The starting design is an antibody Fv against a DinB family protein from unclassified Anaerolineae. Its heavy chain (HC) and light chain (LC) both rest against the target's helices.

Target: MSHPLDDLISLAERTYVRLEAEQLIEDCLMNANPEPMNRLLEELVMAGMDSLIVLREILSVIRSVKSTINQEGMEVQHDLRKTLSQFGIGWPRDPSGGTPESYWHIYHYGLYQEIKAHAPWLKMEDQLILEEICNEAGKRVNKIVRRLVLLKDLEETVMDWINGLIHEIAHSTNLYPWSRQASFHH

Starting design: VH: EVQLVQSGAEVKKPGESLRISCKGSGYGFLSYRLEWVRQMPGKGLEWMGDIFLLDSKATYSPSFQGHVTISADKSISTAYLQWSSLKASDTAMYYCARRNNANPGKRGYWGQGTLVTVSS VL: DIVMTQTPLSLPVTPGEPASISCKSSQSLYDSDAGASGLTWYLQKPGQSPQLLIYWGSFRASGVPDRFSGSGSGTDFTLKISRVEAEDVGVYYCQNSLSSRRTFGQGTKLEIK

Predicted structure:
């Protein structure tokens, strides 16, 4: 039975879980190591079914952090496109046919080498400036992608734990007599 | 230290049953999927399936669905690969591996392999 | 299942020279949430278990030398070795690591000429 005070207590508990999750995720990202999250998940599952609410909150935080970091990547791409436009250079096409809005281009396709091949009108000093700009953007994107990949691993792990708990609950429910048809109670 | 230790080599006849094992230590065993990979003599790697140890729910490659059983014993951090009736074509090396995802600090973790020989 | 096709299947190289291995998937391995493709490279040295080289298309696993690099996106992937050494001999495999069914390529056997 929900009471306004009970709702407030639940909100405080969820807020606490979110703050702890945010700190733990940042530690995992800083150290490039998912193991602290995996250890927390084992402890929560060992604590029982009440853990499902906490696991869902953790999942929500992971997804929120992913969205923020992905937006940072999109901003790096946007800023680089704007800079290239100021040199009269369009955004190169992804040669593999992938999505052109992905900052993956900065990271994987040697963007500067493609620009150099298709912008012969640039003076040497401008080419050196662009090379440094592209190299710096590449470093930023590499860091962003490594963090997104780690967050993907964490998300999959939490999803596996959530699905595991749901599966065990469904098994237990099917085994109890109260799941039988009411017509047999005559 | 992370380790996956597999059971020893087996020599069997067609029609016999067999269960081989993979014991994990040094990590949160329940937190990872454990995969089975077959390598027939002189051939490449074949993904057979995996198991999430918490719920013991297995996923199978279509090529192996119905031919093998993947299971686990959580209490001893051990996964199993089992045949109810071996065939000569099951002669192969079998590896277990911890599913390696985005962790940049790890080389991936594989068992040492279990050689299964099925011959009459 | 996603089919993974490697070329070449056999790659004789002279020590000190570069090597390049192609892997193509029958479906895109790009994951927009990760901003990367779920493709993994392994090396299996003679008589050993496979070892992780590259994950998520381009990240080197811990302890893998800088001469190894992965590139590509979507369906077309390349593993490059800038200067082949004797210890690089073995069979290289790509693997679909995006989907739950983690199929391998056929393998590329790298040999010293």
């Amino acid at each position: 039975m929900s009471h306004p005070l009970d709702d407030l207590i639940s909100l405080a508990e969820r807020t606490y879980v979110r703050l702890e999750a945010e700190q733990l995720i940042e530690d995992c990202l800083m150290n490039a190591n998912p193991e602290p999250m995996n250890r927390l998940l084992e402890e929560l599952v060992m604590a029982g079914m009440d853990s499902l609410i906490v696991l869902r909150e953790i999942l929500s935080v992971i997804r929120s952090v992913k969205s923020t970091i992905n937006q940072e990547g999109m901003e790096v791409q946007h800023d680089l496109r704007k800079t290239l436009s100021q040199f009269g250079i369009g955004w190169p096409r992804d040669p593999s046919g992938g999505t052109p809005e992905s900052y993956w281009h900065i990271y994987h396709y040697g963007l500067y080498q493609e620009i150099k091949a298709h912008a012969p009108w640039l003076k040497m000093e401008d080419q050196l400036i662009l090379e440094e700009i592209c190299n710096e953007a590449g470093k930023r994107v590499n860091k962003i992608v490594r963090r997104l990949v780690l967050l993907k691993d964490l998300e999959e792990t939490v999803m596996d734990w959530i699905n595991g708990l749901i599966h065990e609950i469904a098994h237990s429910t099917n085994l109890y007599p109260w799941s039988r048809q009411a017509s047999f109670h005559h | 230290e992370v380790q996956l230790v597999q059971s020893g080599a087996e020599v069997k006849k067609p029609g016999e049953s067999l269960r081989i094992s993979c014991k994990g230590s040094g990590y949160g065993f329940l937190s990872y999927r454990l995969e089975w990979v077959r390598q027939m003599p002189g051939k490449g790697l074949e993904w057979m399936g995996d198991i999430f140890l918490l719920d013991s729910k297995a996923t199978y490659s279509p090529s192996f669905q119905g031919h093998v059983t993947i299971s686990a014993d959580k209490s001893i951090s051990t996964a199993y690969l089992q045949w109810s009736s071996l065939k000569a074509s099951d002669t192969a090396m079998y590896y277990c591996a911890r599913r390696n995802n985005a962790n940049p600090g790890k080389r991936g973790y594989w068992g040492q392999g279990t050689l299964v020989t099925v011959s009459s | 299942d996603i089919v993974m096709t490697q070329t070449p299947l056999s790659l004789p190289v002279t020590p000190g020279e570069p090597a390049s291995i192609s892997c193509k998937s029958s479906q895109s391995l790009y994951d927009s949430d990760a901003g990367a493709s779920g493709l993994t490279w392994y090396l299996q040295k003679p008589g050993q278990s496979p070892q992780l080289l590259i994950y998520w298309g381009s990240f080197r696993a811990s302890g893998v030398p800088d001469r190894f690099s992965g590139s590509g996106s979507g369906t077309d992937f390349t593993l490059k070795i800038s200067r082949v050494e004797a210890e690089d001999v073995g069979v290289y495999y790509c693997q679909n690591s995006l989907s739950s069914r983690r199929t391998f390529g056929q393998g590329t056997k790298l040999e010293i000429k």

Numbering runs sequentially along each chain, and residues without an HC or LC label are the target's. The HC loops reach Asn38, Asp160 and Trp161, while the LC loops cover Val149 and Lys152. Every structure and outcome here is computed, not measured. Each candidate is compared with the parent, the best design so far.

## LC S58T

Q: LC Ser58, in CDR-L2, hydrogen-bonds to Tyr107. Is S58T bad news for predicted binding?

A: Yes, very bad news. The candidate cannot be placed reliably. Threonine keeps the hydroxyl, so its extra methyl may crowd the site.

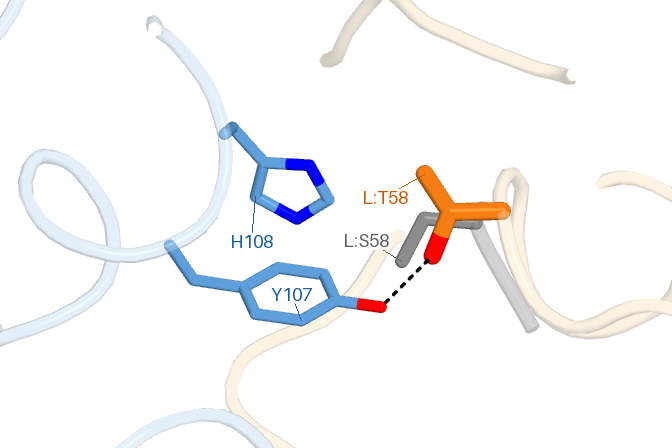
LC S58T near Tyr107 and His108, with the old side chain gray, the new one orange and target residues blue. Dashes in these pictures mark polar contacts in a single prediction; the text follows the consensus of the predictions, so the two can differ.

## HC F52E

Q: HC Phe52, in CDR-H2, lies against Asp160 and Trp161. Does F52E make a better or worse predicted binder?

A: A far worse one, with no dependable pose. Glutamate gives up the ring and probably repels Asp160.

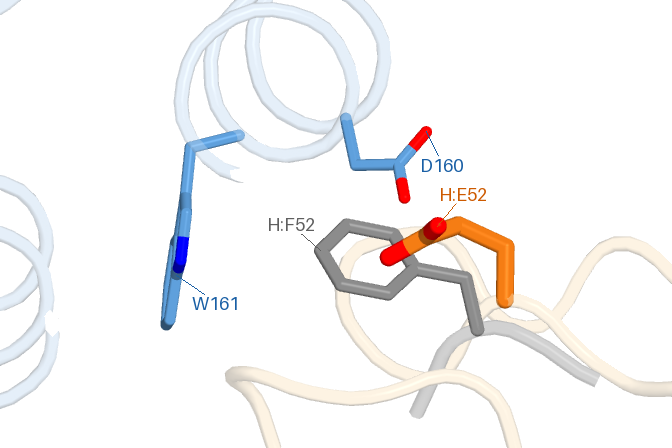
HC F52E, overlaid on the parent's pose, with Asp160 and Trp161.

## LC F59H

Q: LC Phe59, in CDR-L2, touches Tyr107, Val145, Arg146 and Val149. What does F59H do to modelled binding?

A: It weakens it sharply, leaving the pose uncertain. A smaller, more polar ring probably suits the greasy valines poorly.

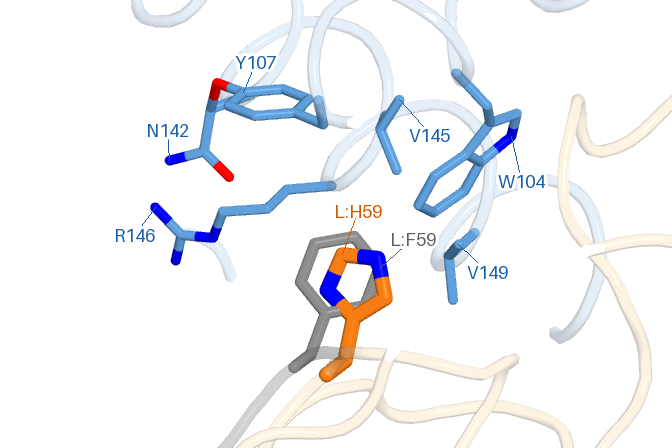
LC F59H with Tyr107, Val145, Arg146 and Val149.

## HC G28A

Q: HC Gly28, in CDR-H1, only grazes Glu42. Would ordering G28A give me a better predicted binder?

A: Yes, and this becomes the parent. HC Ala28 rests on Asn38, and LC Asp33 settles against Lys66, though LC Phe59 loses Tyr107. The methyl likely adds contact and steadies the loop.

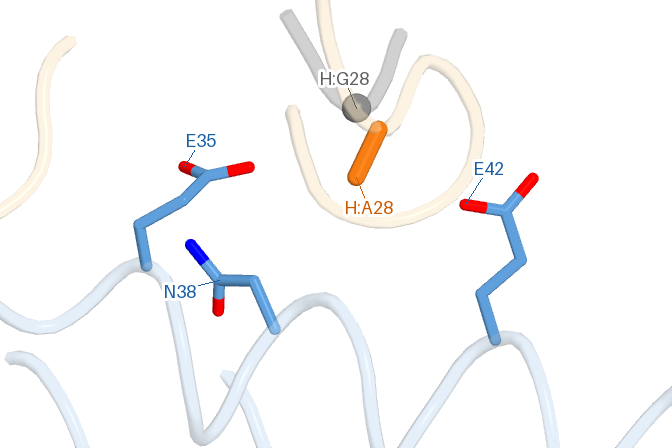
HC G28A with Glu35, Asn38 and Glu42.

## LC G35K

Q: LC Gly35, in CDR-L1, brushes Val145. Is G35K bad news for computed binding?

A: Yes, very. No convincing pose emerges. Lysine may not fit, or the loop may need glycine's flexibility.

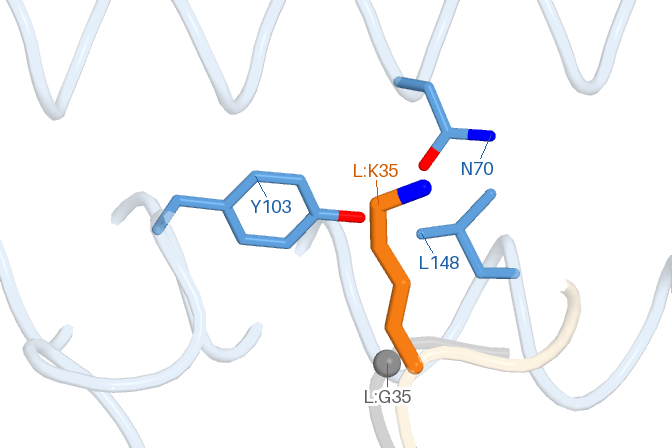
LC G35K, overlaid on the parent's pose, with Asn70, Tyr103 and Leu148.

## HC L30F and LC F59S

Q: HC Leu30 touches Trp161, and LC Phe59 touches Val145 and Arg146. Do HC L30F and LC F59S together improve or worsen the predicted binder?

A: They make it far worse, with no reliable placement. Losing LC Phe59 is a suspect, given the histidine result, but the swaps' effects cannot be separated.

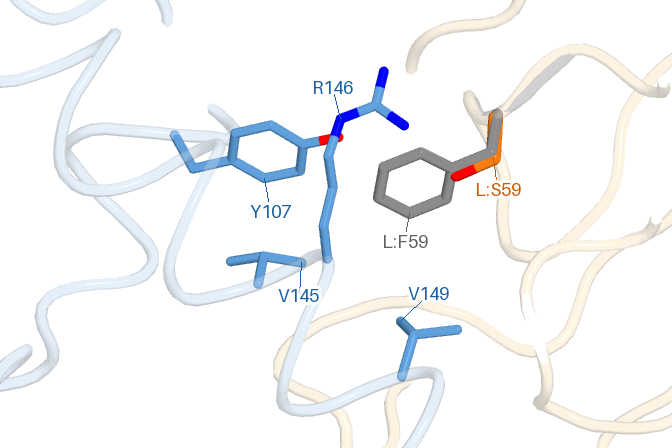
LC F59S, overlaid on the parent's pose, with Val145, Arg146 and Val149.

## HC R33T

Q: HC Arg33, in CDR-H1, forms a salt bridge with Asp160. What does R33T do to predicted binding?

A: It weakens it greatly, and the pose becomes doubtful. Short, neutral threonine cannot replace what looks like an anchoring charge pair.

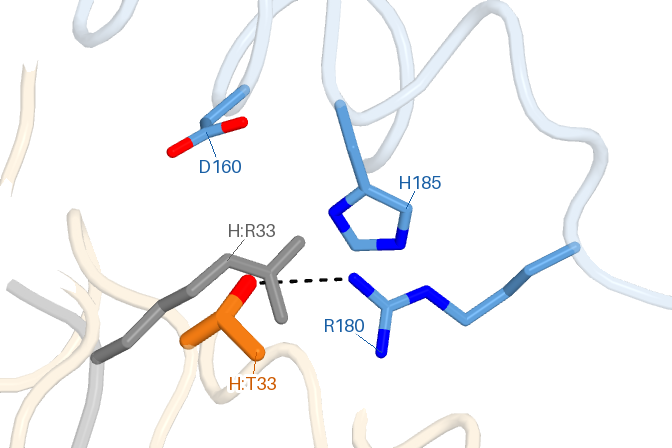
HC R33T with Asp160, Arg180 and His185.

## HC A102N

Q: HC Ala102, in CDR-H3, nestles against Val149, Leu150 and Asp153. Would ordering A102N give me a better modelled binder?

A: No, a far worse one. The pose shifts, and the asparagine only skims Pro34 and Asp153. It is probably too large and polar for this spot.

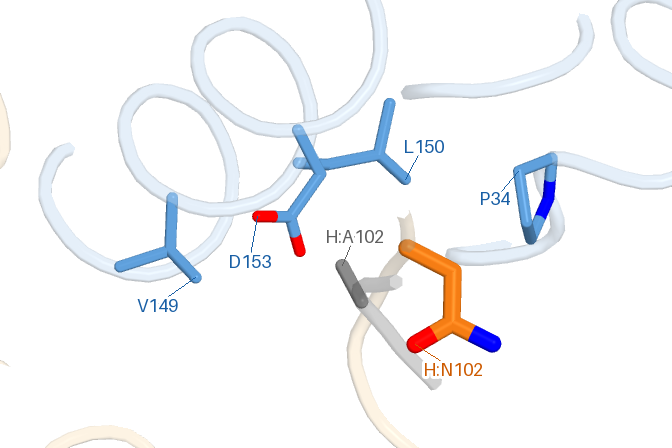
HC A102N with Pro34, Val149, Leu150 and Asp153.

## HC S31N

Q: HC Ser31, in CDR-H1, touches Trp161 and hydrogen-bonds to Asn38's backbone. Is S31N bad news for expected binding?

A: Neither good nor bad, so the parent stays. Asparagine loses Asn38 but hydrogen-bonds to Trp161, plausibly an even trade.

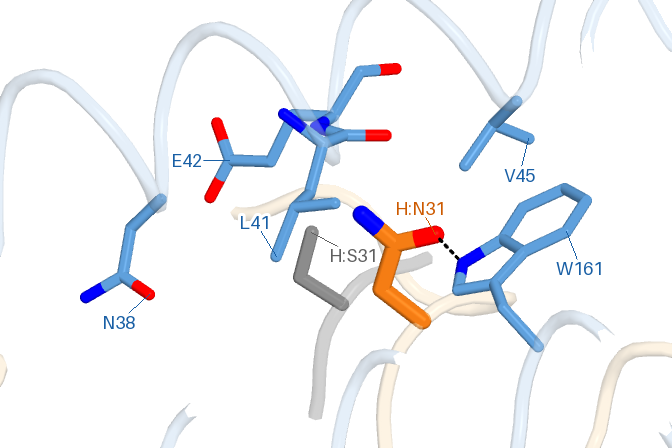
HC S31N with Asn38 and Trp161.

## HC N103D and LC Y30F

Q: HC Asn103 touches Pro34 and hydrogen-bonds to Ala32's backbone, while LC Tyr30 brushes Ser102 and Trp104. Do HC N103D and LC Y30F make a better or worse predicted binder?

A: A better one, and both carry forward. The new side chains hardly meet the target. Instead, HC Ala28 reaches Arg39, and the CDR-H1 backbone gains hydrogen bonds to Glu35 and Glu42. The benefit may be indirect, and neither swap can be credited alone.

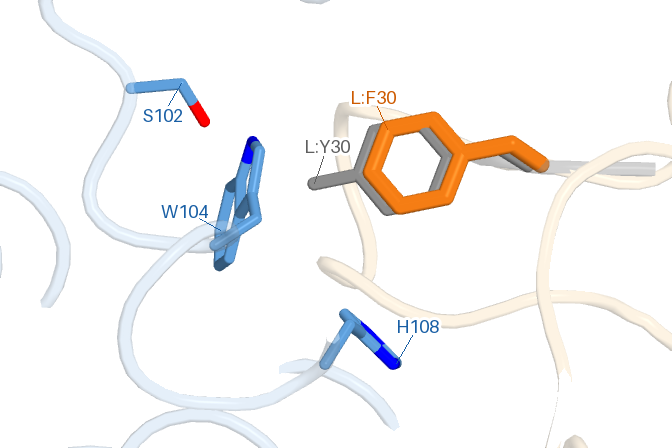
LC Y30F with Ser102, Trp104 and His108.

## HC F52V

Q: HC Phe52 still lies against Asp160 and Trp161. What does F52V do to computed binding?

A: It weakens it. Valine keeps Asp160 but loses Trp161, and CDR-H1's backbone bonds to Glu42 disappear. A hydrophobic side chain apparently also needs enough reach here.

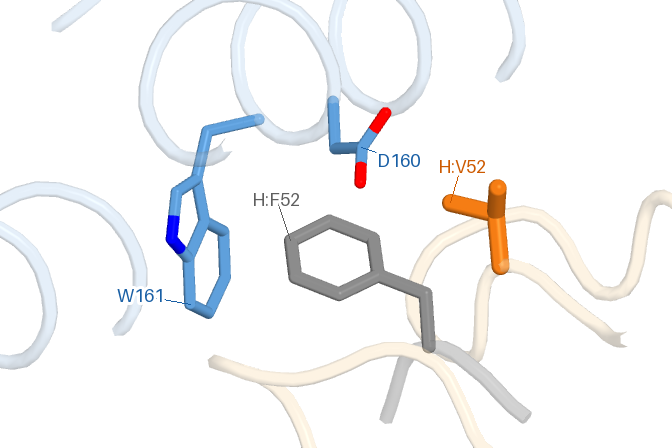
HC F52V with Asp160 and Trp161.

## LC D33R

Q: LC Asp33, in CDR-L1, forms a salt bridge with Lys66. Would ordering D33R give me a better predicted binder?

A: No, a much worse one, without a trustworthy pose. Reversing the charge probably turns attraction to Lys66 into repulsion.

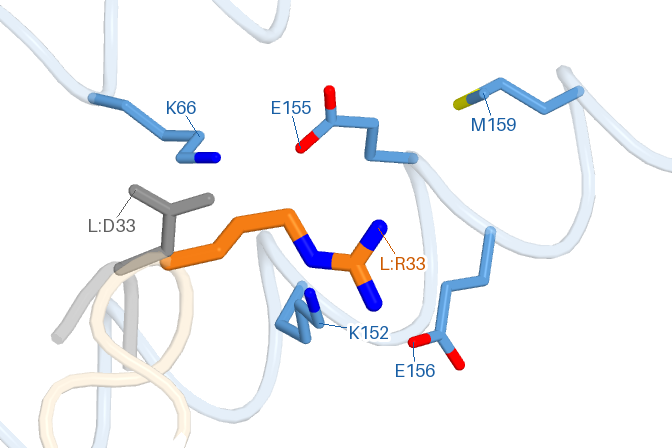
LC D33R, overlaid on the parent's pose, with Lys66, Lys152 and Glu155.

## LC D31S

Q: LC Asp31, in the same loop, pairs with Lys152. Is D31S bad news for modelled binding?

A: No, it is about even, and the parent stays. Serine scarcely reaches Lys152, and CDR-H1 loses bonds to Glu42. However, LC Asp33 picks up the Lys152 salt bridge, which likely compensates.

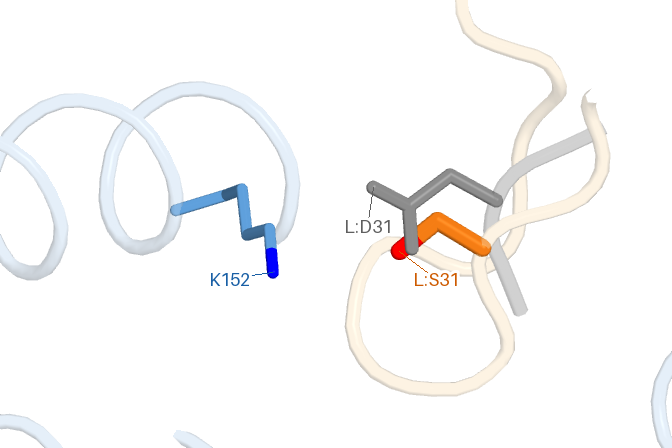
LC D31S with Lys152.

## HC F52M and LC A36Y

Q: HC Phe52 contacts Asp160 and Trp161, while LC Ala36 grazes Val145 and Val149. Do HC F52M and LC A36Y make a better or worse predicted binder?

A: A far worse one, with no settled pose. Methionine may substitute poorly for the ring, tyrosine may crowd the valines, or both.

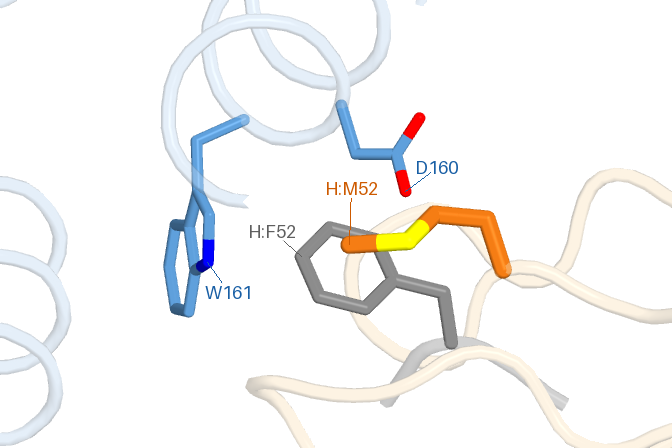
HC F52M with Asp160 and Trp161.

## HC L54F

Q: HC Leu54, in CDR-H2, sits against Trp161 and Gly164. What does L54F do to predicted binding?

A: It strengthens it, and the swap is kept. Phenylalanine retains those contacts and adds Val45, Met46, Leu165 and Glu168. The ring seems to fill a largely hydrophobic pocket that leucine only partly occupied.

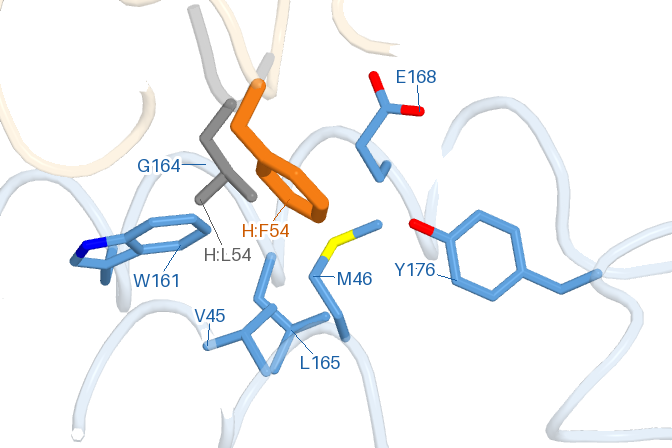
HC L54F with Val45, Met46, Trp161, Gly164, Leu165 and Glu168.

## What this target wants

The best design carries HC G28A, L54F and N103D, plus LC Y30F. It is predicted to bind far better than the start, with a confidently modelled interface.

Final design: VH: EVQLVQSGAEVKKPGESLRISCKGSGYAFLSYRLEWVRQMPGKGLEWMGDIFLFDSKATYSPSFQGHVTISADKSISTAYLQWSSLKASDTAMYYCARRNNADPGKRGYWGQGTLVTVSS VL: DIVMTQTPLSLPVTPGEPASISCKSSQSLFDSDAGASGLTWYLQKPGQSPQLLIYWGSFRASGVPDRFSGSGSGTDFTLKISRVEAEDVGVYYCQNSLSSRRTFGQGTKLEIK

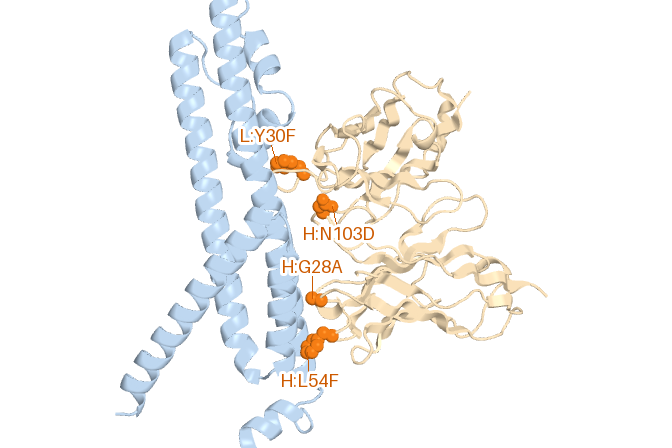
The final complex, with the target pale blue, the binder pale orange and changed side chains as orange spheres.

The predictions favor phenylalanine at HC 52 and HC 54, around Trp161, and at LC 59, over Val145 and Val149. They also favor complementary charges: HC Arg33 facing Asp160, and acidic CDR-L1 residues facing Lys66 and Lys152, though LC Asp31 can give way to serine.

Elsewhere, small side chains fare well: alanine at HC 28 and HC 102, serine at LC 58 and glycine at LC 35. HC 31 accepts serine or asparagine as a hydrogen-bond partner.

The predictions argue against shrinking the contact rings or making them polar, removing the charge at HC 33, reversing it at LC 33, and adding bulk where the fit already looks snug.